User: The target is an HTH gntR-type domain-containing protein. Its site mixes greasy side chains with polar backbone groups across helices and loops, so a nanobody must cover the former without leaving the latter short of hydrogen-bond partners. How do mutations shift that balance?

Target sequence: MSTISEAVGKNLDLSLNEPLKELVYKAFRKTIILGEIQAGQRINEKEFSEVMNISRTPIRYALQKLVEEDLVDHVPGVGIIVKGISINDAHEIYAIRKSLDVLATLTAMNEMNEADFEELRELLEETERLNEANEIDQVLQKFSDFNELIYEKSQMRRLKSIVMKLREYLIYFRDISIRSKERRDKALKEHWLIYYCMLNQEKEQLELLITEHLTYSQSFIIKEMEKHLNDSDN

Starting nanobody: QLQLVESGGGLVQAGGSLRLSCTASGSIAVAGWFRQGPGKEREFVAYIIWSGGSAYYADSVKGRFTISRDNAKNTLYLQMNSLKSEDTAVYYCAAYAADSEGRAVWGKGTRVTVSS

The predicted pose of the binder on its target:
Amino acid sequence: MSTISEAVGKNLDLSLNEPLKELVYKAFRKTIILGEIQAGQRINEKEFSEVMNISRTPIRYALQKLVEEDLVDHVPGVGIIVKGISINDAHEIYAIRKSLDVLATLTAMNEMNEADFEELRELLEETERLNEANEIDQVLQKFSDFNELIYEKSQMRRLKSIVMKLREYLIYFRDISIRSKERRDKALKEHWLIYYCMLNQEKEQLELLITEHLTYSQSFIIKEMEKHLNDSDN
Amino acid sequence: QLQLVESGGGLVQAGGSLRLSCTASGSIAVAGWFRQGPGKEREFVAYIIWSGGSAYYADSVKGRFTISRDNAKNTLYLQMNSLKSEDTAVYYCAAYAADSEGRAVWGKGTRVTVSS
Repeated sequence: MSTISEAVGKNLDLSLNEPLKELVYKAFRKTIILGEIQAGQRINEKEFSEVMNISRTPIRYALQKLVEEDLVDHVPGVGIIVKGISINDAHEIYAIRKSLDVLATLTAMNEMNEADFEELRELLEETERLNEANEIDQVLQKFSDFNELIYEKSQMRRLKSIVMKLREYLIYFRDISIRSKERRDKALKEHWLIYYCMLNQEKEQLELLITEHLTYSQSFIIKEMEKHLNDSDN
Repeated sequence: QLQLVESGGGLVQAGGSLRLSCTASGSIAVAGWFRQGPGKEREFVAYIIWSGGSAYYADSVKGRFTISRDNAKNTLYLQMNSLKSEDTAVYYCAAYAADSEGRAVWGKGTRVTVSS
């Protein structure tokens, strides 16, 4: 692992055209969520300020937002300690997602017309071609696009905002957990089954399928999180 | 008030090199280069952390472009080697002042045209 300053600096995105304090916040947040700095590592505000030539004010703002979001801890006498997303957090996130994904998918099923179903089918066919070509990063993006298209077609903008944020917290472990072709193949098959259930208006089967799909995804994500903790102990 | 002035753009043949400069009127924390090609959206090229000189690059230019700065001249550079036609764009420098509570300051841009 590179220094904290190097890792965070990699994620500064000047194209966002936002105040520096927001860029610093988003860079730290992304670095923590992507696992580029580990839980338990200390963030030294003064050292970061000096290395980065950024005043302490935007850094304090960023760190305070991370404390409020529960991604770091302010430990008196010690400093700011990276916390990240715990296994318990992952269980809670998946419990919420199961409810919201069922709601979104059922709503989308009722709102979608033939053109919408064709759009979803074309997305799955493209995902299949990319998966056969072993284009892993593009497949992972297409899996995310599948969910996002469903949230969009549900027309539930507040739901989409909530679920997208929750999914963001686990994206690092999700990406690791689905790298094998066996698991990509199974995920794609499950997305096709969801599509067919939606097309055939099979509400109860769709609810079960989404729940089983997310339970399966959760199990692999938790396994990767446990593996990550054991590796950092070594 | 931070102000940025770009220079060094021009016409160059594919495979050639150009060096862009961006002179700043004040203290810089983070500075970088962006570009906007014909009919395209503005895209990130490279940026540098001013104090330590750590540099970061878009994948499309990594290995061909080098960003650097001269603290004494308060100037940001972009050395562009092995230029390709897809590098044709208006190149903009952007920077955050060291104590900035505001948004990035942008230069007016300098045009680079790569001919085959």

Advisor: All structures and effects here come from computation, not from experiment. Each mutant is compared with the reference, the best design so far. Numbering is sequential along each chain and follows no antibody scheme.

User: With G32I, does the binder become less sticky toward the target?

Advisor: Yes, it is predicted to be less sticky. Binder Gly32 only grazes target Leu14, and with isoleucine there the complex cannot be modelled reliably. There may be no room for a branched side chain. The start remains the reference.

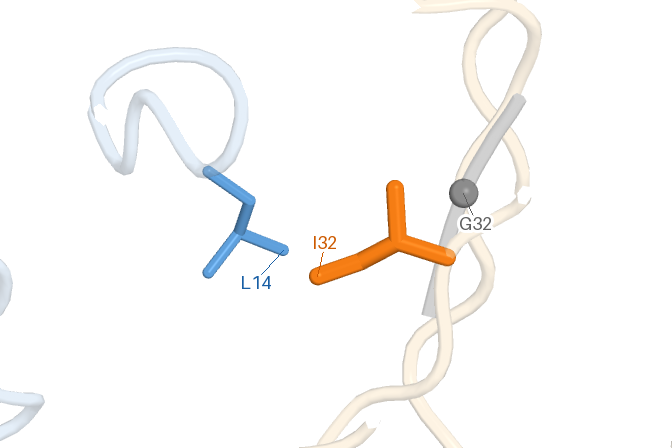
G32I beside target Leu14, with the old side chain gray, the new one orange and target residues blue. These views use one predicted model apiece and draw its polar contacts as dashes; only those that persist from model to model count as bonds in the text.

User: Does the E101Y, G102L, R103D mutant retain, exceed or fall short of the reference's binding?

Advisor: Its predicted binding falls far short. In the reference, binder Gly102 makes a backbone hydrogen bond with target Leu20, while Arg103 bonds to the backbone of target Asn17 and lies along Asn17, Glu18 and Pro19. Binder Glu101 hardly engages. The mutant has no dependable placement, and no single mutation can be blamed. None is kept.

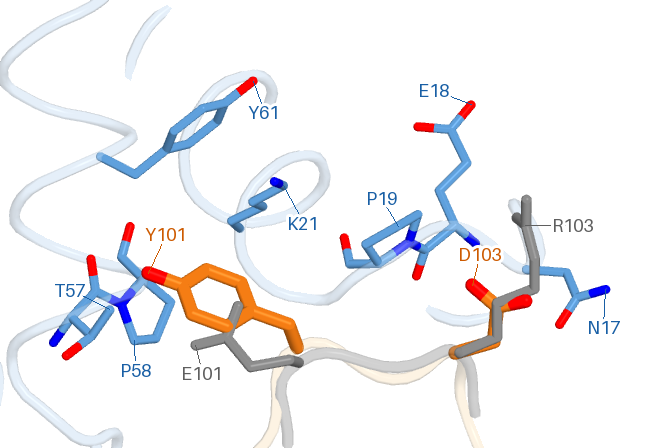
E101Y and R103D with target Asn17, Glu18, Pro19, Lys21, Thr57, Pro58 and Tyr61.

User: Characterise the combined effect of S51G, A98P and E101Y.

Advisor: Strongly favourable: predicted binding improves greatly, making this the reference. Binder Pro98 keeps alanine's backbone hydrogen bond with target Ser55, bonds further to that residue and rests against Asn53. Its ring may also stiffen the binder loop. Binder Tyr101 reaches target Lys21, Thr57, Pro58 and Tyr61, while Gly51 gives up serine's hydrogen bond to the backbone of target Val51. The credit cannot be divided among the mutations.

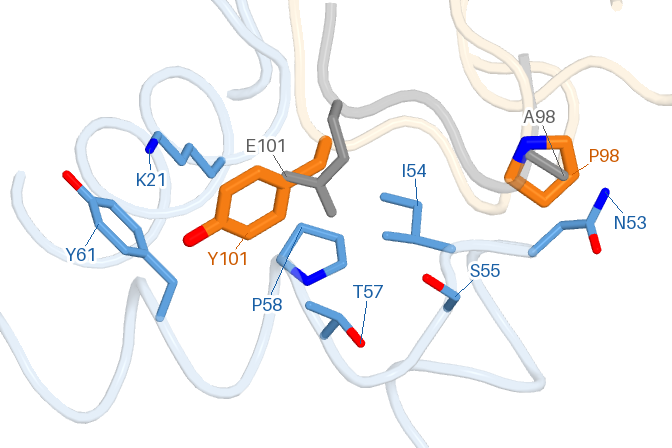
E101Y and A98P with target residues including Lys21, Asn53, Ser55, Thr57, Pro58 and Tyr61.

User: On this reference, does G32I make the binder less sticky?

Advisor: Yes, far less sticky in the prediction, so it is dropped. The binder glycine's faint contact with target Leu14 again gives way to an uncertain complex. Seeing this in both backgrounds supports the inference that space here is tight.

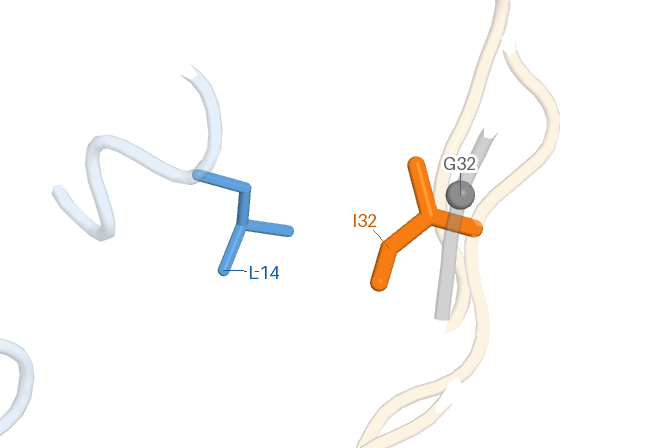
G32I in the updated binder, near target Leu14.

User: Does G52L retain, exceed or fall short of the reference's binding?

Advisor: It is predicted to exceed it, and is carried forward. Binder Gly52 has no consistent partner, whereas leucine nestles against target Ser5, Glu6, Val51 and Met52, all in helices. Burying nonpolar surface there plausibly explains the gain. A hydrogen bond also appears between binder Ser27 and target Asn53.

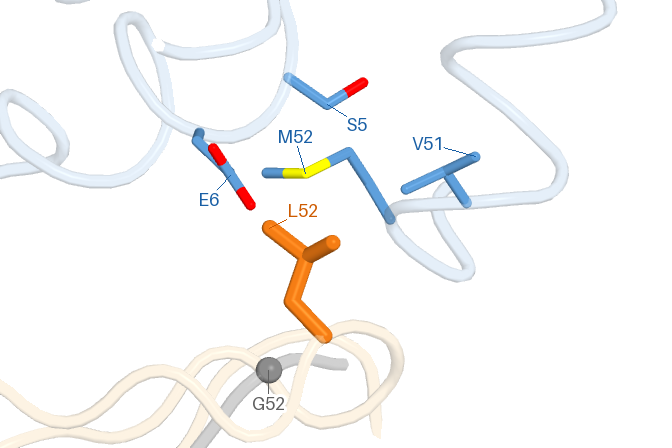
G52L with target Ser5, Glu6, Val51 and Met52.

User: What is the effect of R103N on binding?

Advisor: Neutral: predicted binding is essentially unaltered. The binder trades arginine's hydrogen bond to the backbone of target Asn17 for asparagine's contact with target Glu18. The positive charge seems dispensable despite that nearby acid. The reference stands.

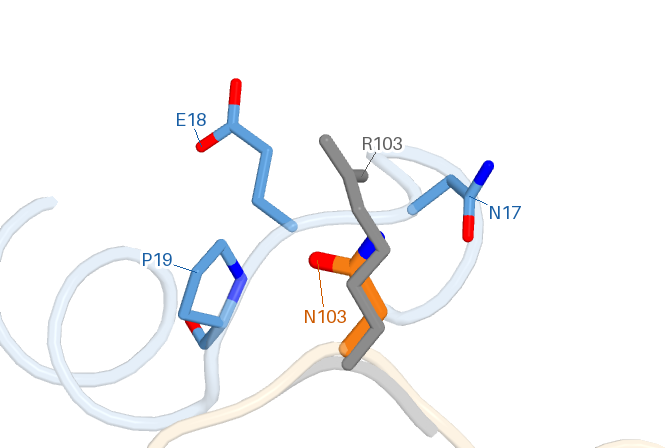
R103N with target Asn17, Glu18 and Pro19.

User: With Y56W, D99T and R103T, does the binder become less sticky?

Advisor: No, it is modelled as about equally sticky. Binder Trp56 covers target Gly9 and Lys10 as tyrosine does, and Thr99, like aspartate, only skims target Ser55. Binder Thr103 touches target Asn17 and Glu18 without arginine's hydrogen bond, and the bond between binder Gly102 and target Leu20 disappears. Small gains and losses could be cancelling. These mutations are set aside.

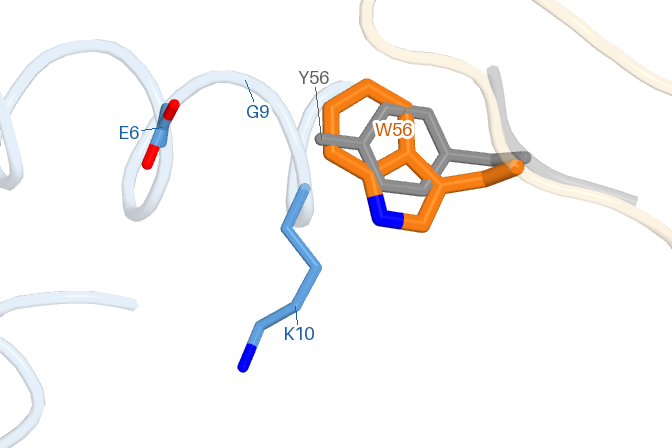
Y56W with target Glu6, Gly9 and Lys10.

User: Does the I49V, Y101E mutant match, exceed or fall short of the reference?

Advisor: It exceeds it in predicted binding and becomes the reference. Binder Val49 meets target Gly9 and Met52 just as isoleucine does. Restoring binder Glu101 gives up tyrosine's contacts with target Lys21 and Thr57, while binder Arg103 settles against target Asn17 and Glu18. These contacts do not clearly explain the gain, but they suggest the tyrosine is not essential.

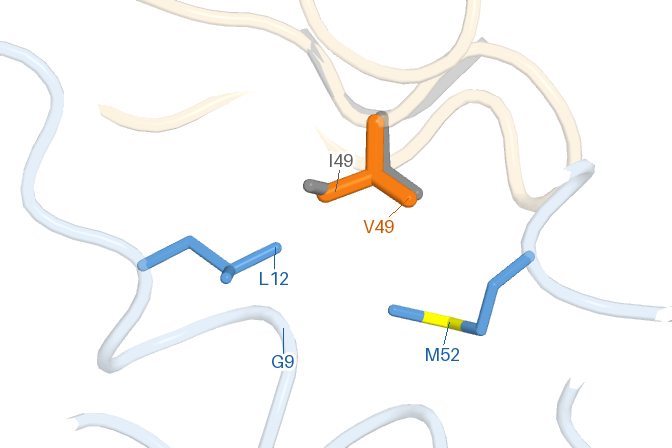
I49V with target Gly9, Leu12 and Met52.

User: Characterise the effect of Y47Q.

Advisor: Neutral: computed binding hardly moves. Binder Tyr47 hydrogen-bonds to the backbone of target Gly9, Lys10 and Leu12 and leans on Leu12 and Leu14. Glutamine instead bonds to the backbone of target Leu12 and Leu14 and still touches Leu14, which binder Tyr96 now also contacts. Either side chain seems able to satisfy this exposed backbone. The reference keeps tyrosine.

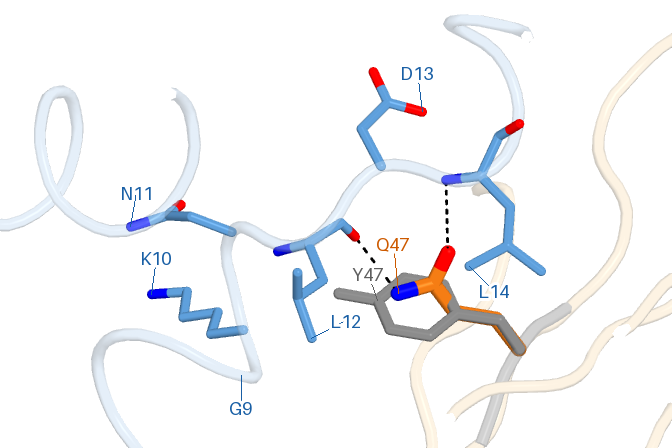
Y47Q with the target stretch from Gly9 to Leu14.

User: Do I28V and A29E together make the binder less sticky?

Advisor: Yes, it is expected to be much less sticky, and neither is kept. In the reference, the backbone of binder Ile28 bonds to target Asn53, and binder Ala29 sits against target Ile54. The mutant cannot be placed with confidence. Pushing a charged glutamate against isoleucine is a plausible cause, since valine could offer the same backbone bond, but neither mutation is tested alone.

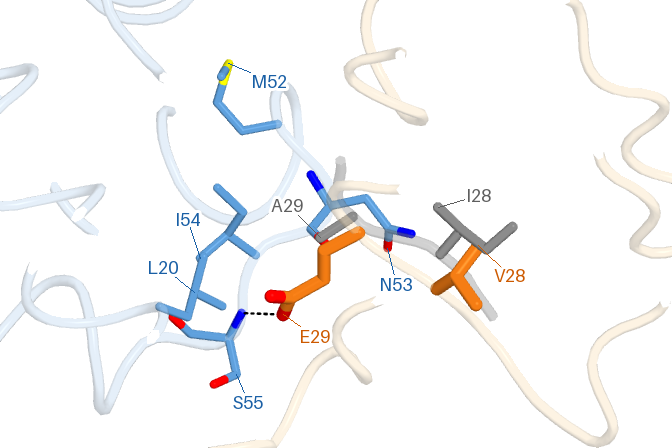
A29E and I28V with target Leu20, Met52, Asn53, Ile54 and Ser55.

User: Does V30I retain, exceed or fall short of the reference's binding?

Advisor: It retains it, by prediction. Binder Val30 contacts target Leu14, and the longer isoleucine reaches Leu12 too. Both suit this greasy patch, but the extra reach brings no clear benefit, so valine stays.

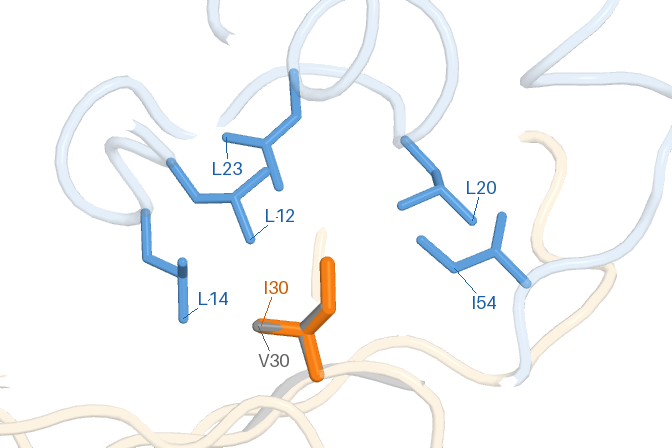
V30I with target Leu12, Leu14, Leu20, Leu23 and Ile54.

User: How does R103N affect binding now that the binder carries Val49 and Glu101?

Advisor: The predicted effect is again neutral. This time asparagine preserves both the hydrogen bond to the backbone of target Asn17 and the contact with Glu18, losing only the packing against Asn17. A shorter polar side chain appears sufficient, though the reference keeps arginine.

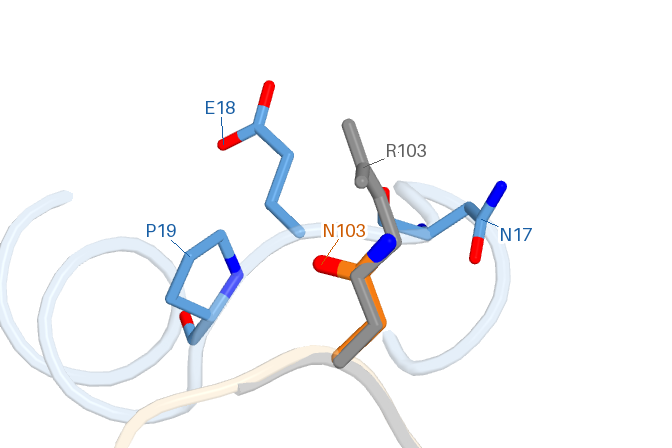
R103N in the current binder, with target Asn17, Glu18 and Pro19.

User: With G102K, does the binder become less sticky?

Advisor: No, about equally sticky in the model. Binder Gly102's backbone hydrogen bond with target Leu20 is lost, and lysine merely brushes target Glu18, Pro19 and Leu20. This suggests that neither the glycine nor its bond is indispensable. The reference is unchanged.

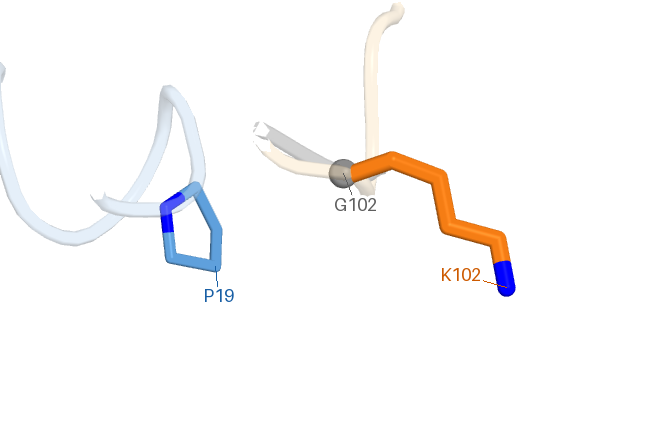
G102K near target Pro19.

User: Does A97W retain, exceed or fall short of the reference's binding?

Advisor: It is predicted to retain it. Binder Ala97 makes only glancing contact with target Leu20, and tryptophan does no more. The large ring probably lies outside the interface, and it is not adopted.

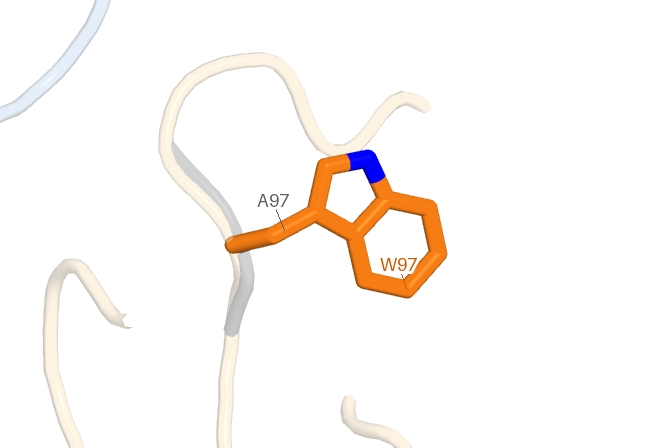
A97W, with no target residue close enough to be drawn.

User: Which design ranks highest overall, and what does this target want from a binder?

Advisor: The best carries I49V, S51G, G52L and A98P. Its predicted binding is far better than the start's, and its modelled interface is moderately confident.

Best design: QLQLVESGGGLVQAGGSLRLSCTASGSIAVAGWFRQGPGKEREFVAYIVWGLGSAYYADSVKGRFTISRDNAKNTLYLQMNSLKSEDTAVYYCAAYAPDSEGRAVWGKGTRVTVSS

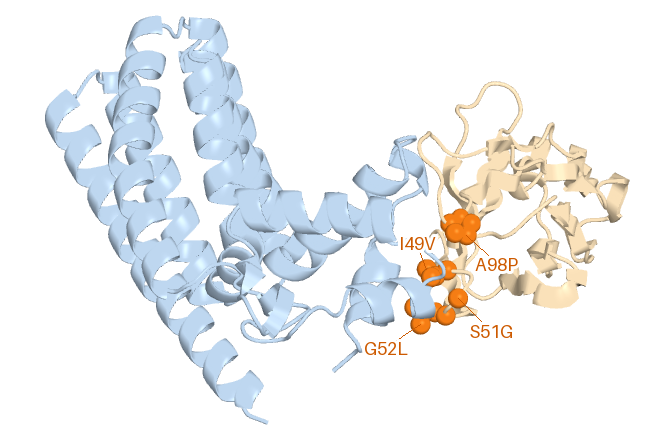
The whole complex, with the target pale blue, the binder pale orange and side chains that differ from the start as orange spheres.

The predictions favor nonpolar cover for the target's greasy residues: binder Val30 and Phe34 on target Leu14, binder Tyr96 on target Leu20 and Leu23, and binder Val49 and Leu52 on target Met52. Leucine at binder position 52 is the only gain traced to a single mutation.

They also favor hydrogen bonds around that cover. Binder Ser27 and Ile28 engage target Asn53, the backbone of binder Pro98 pairs with target Ser55, and either tyrosine or glutamine at binder position 47 serves the backbone around target Leu12. Binder position 103 accepts arginine or a smaller neutral polar residue, and extra bulk at positions 30, 56, 97 and 102 offers no evident advantage.

The predictions argue for keeping binder Gly32 and, less certainly, a small nonpolar residue at position 29. They disfavor isoleucine at 32, I28V with A29E, and the combination of E101Y, G102L and R103D.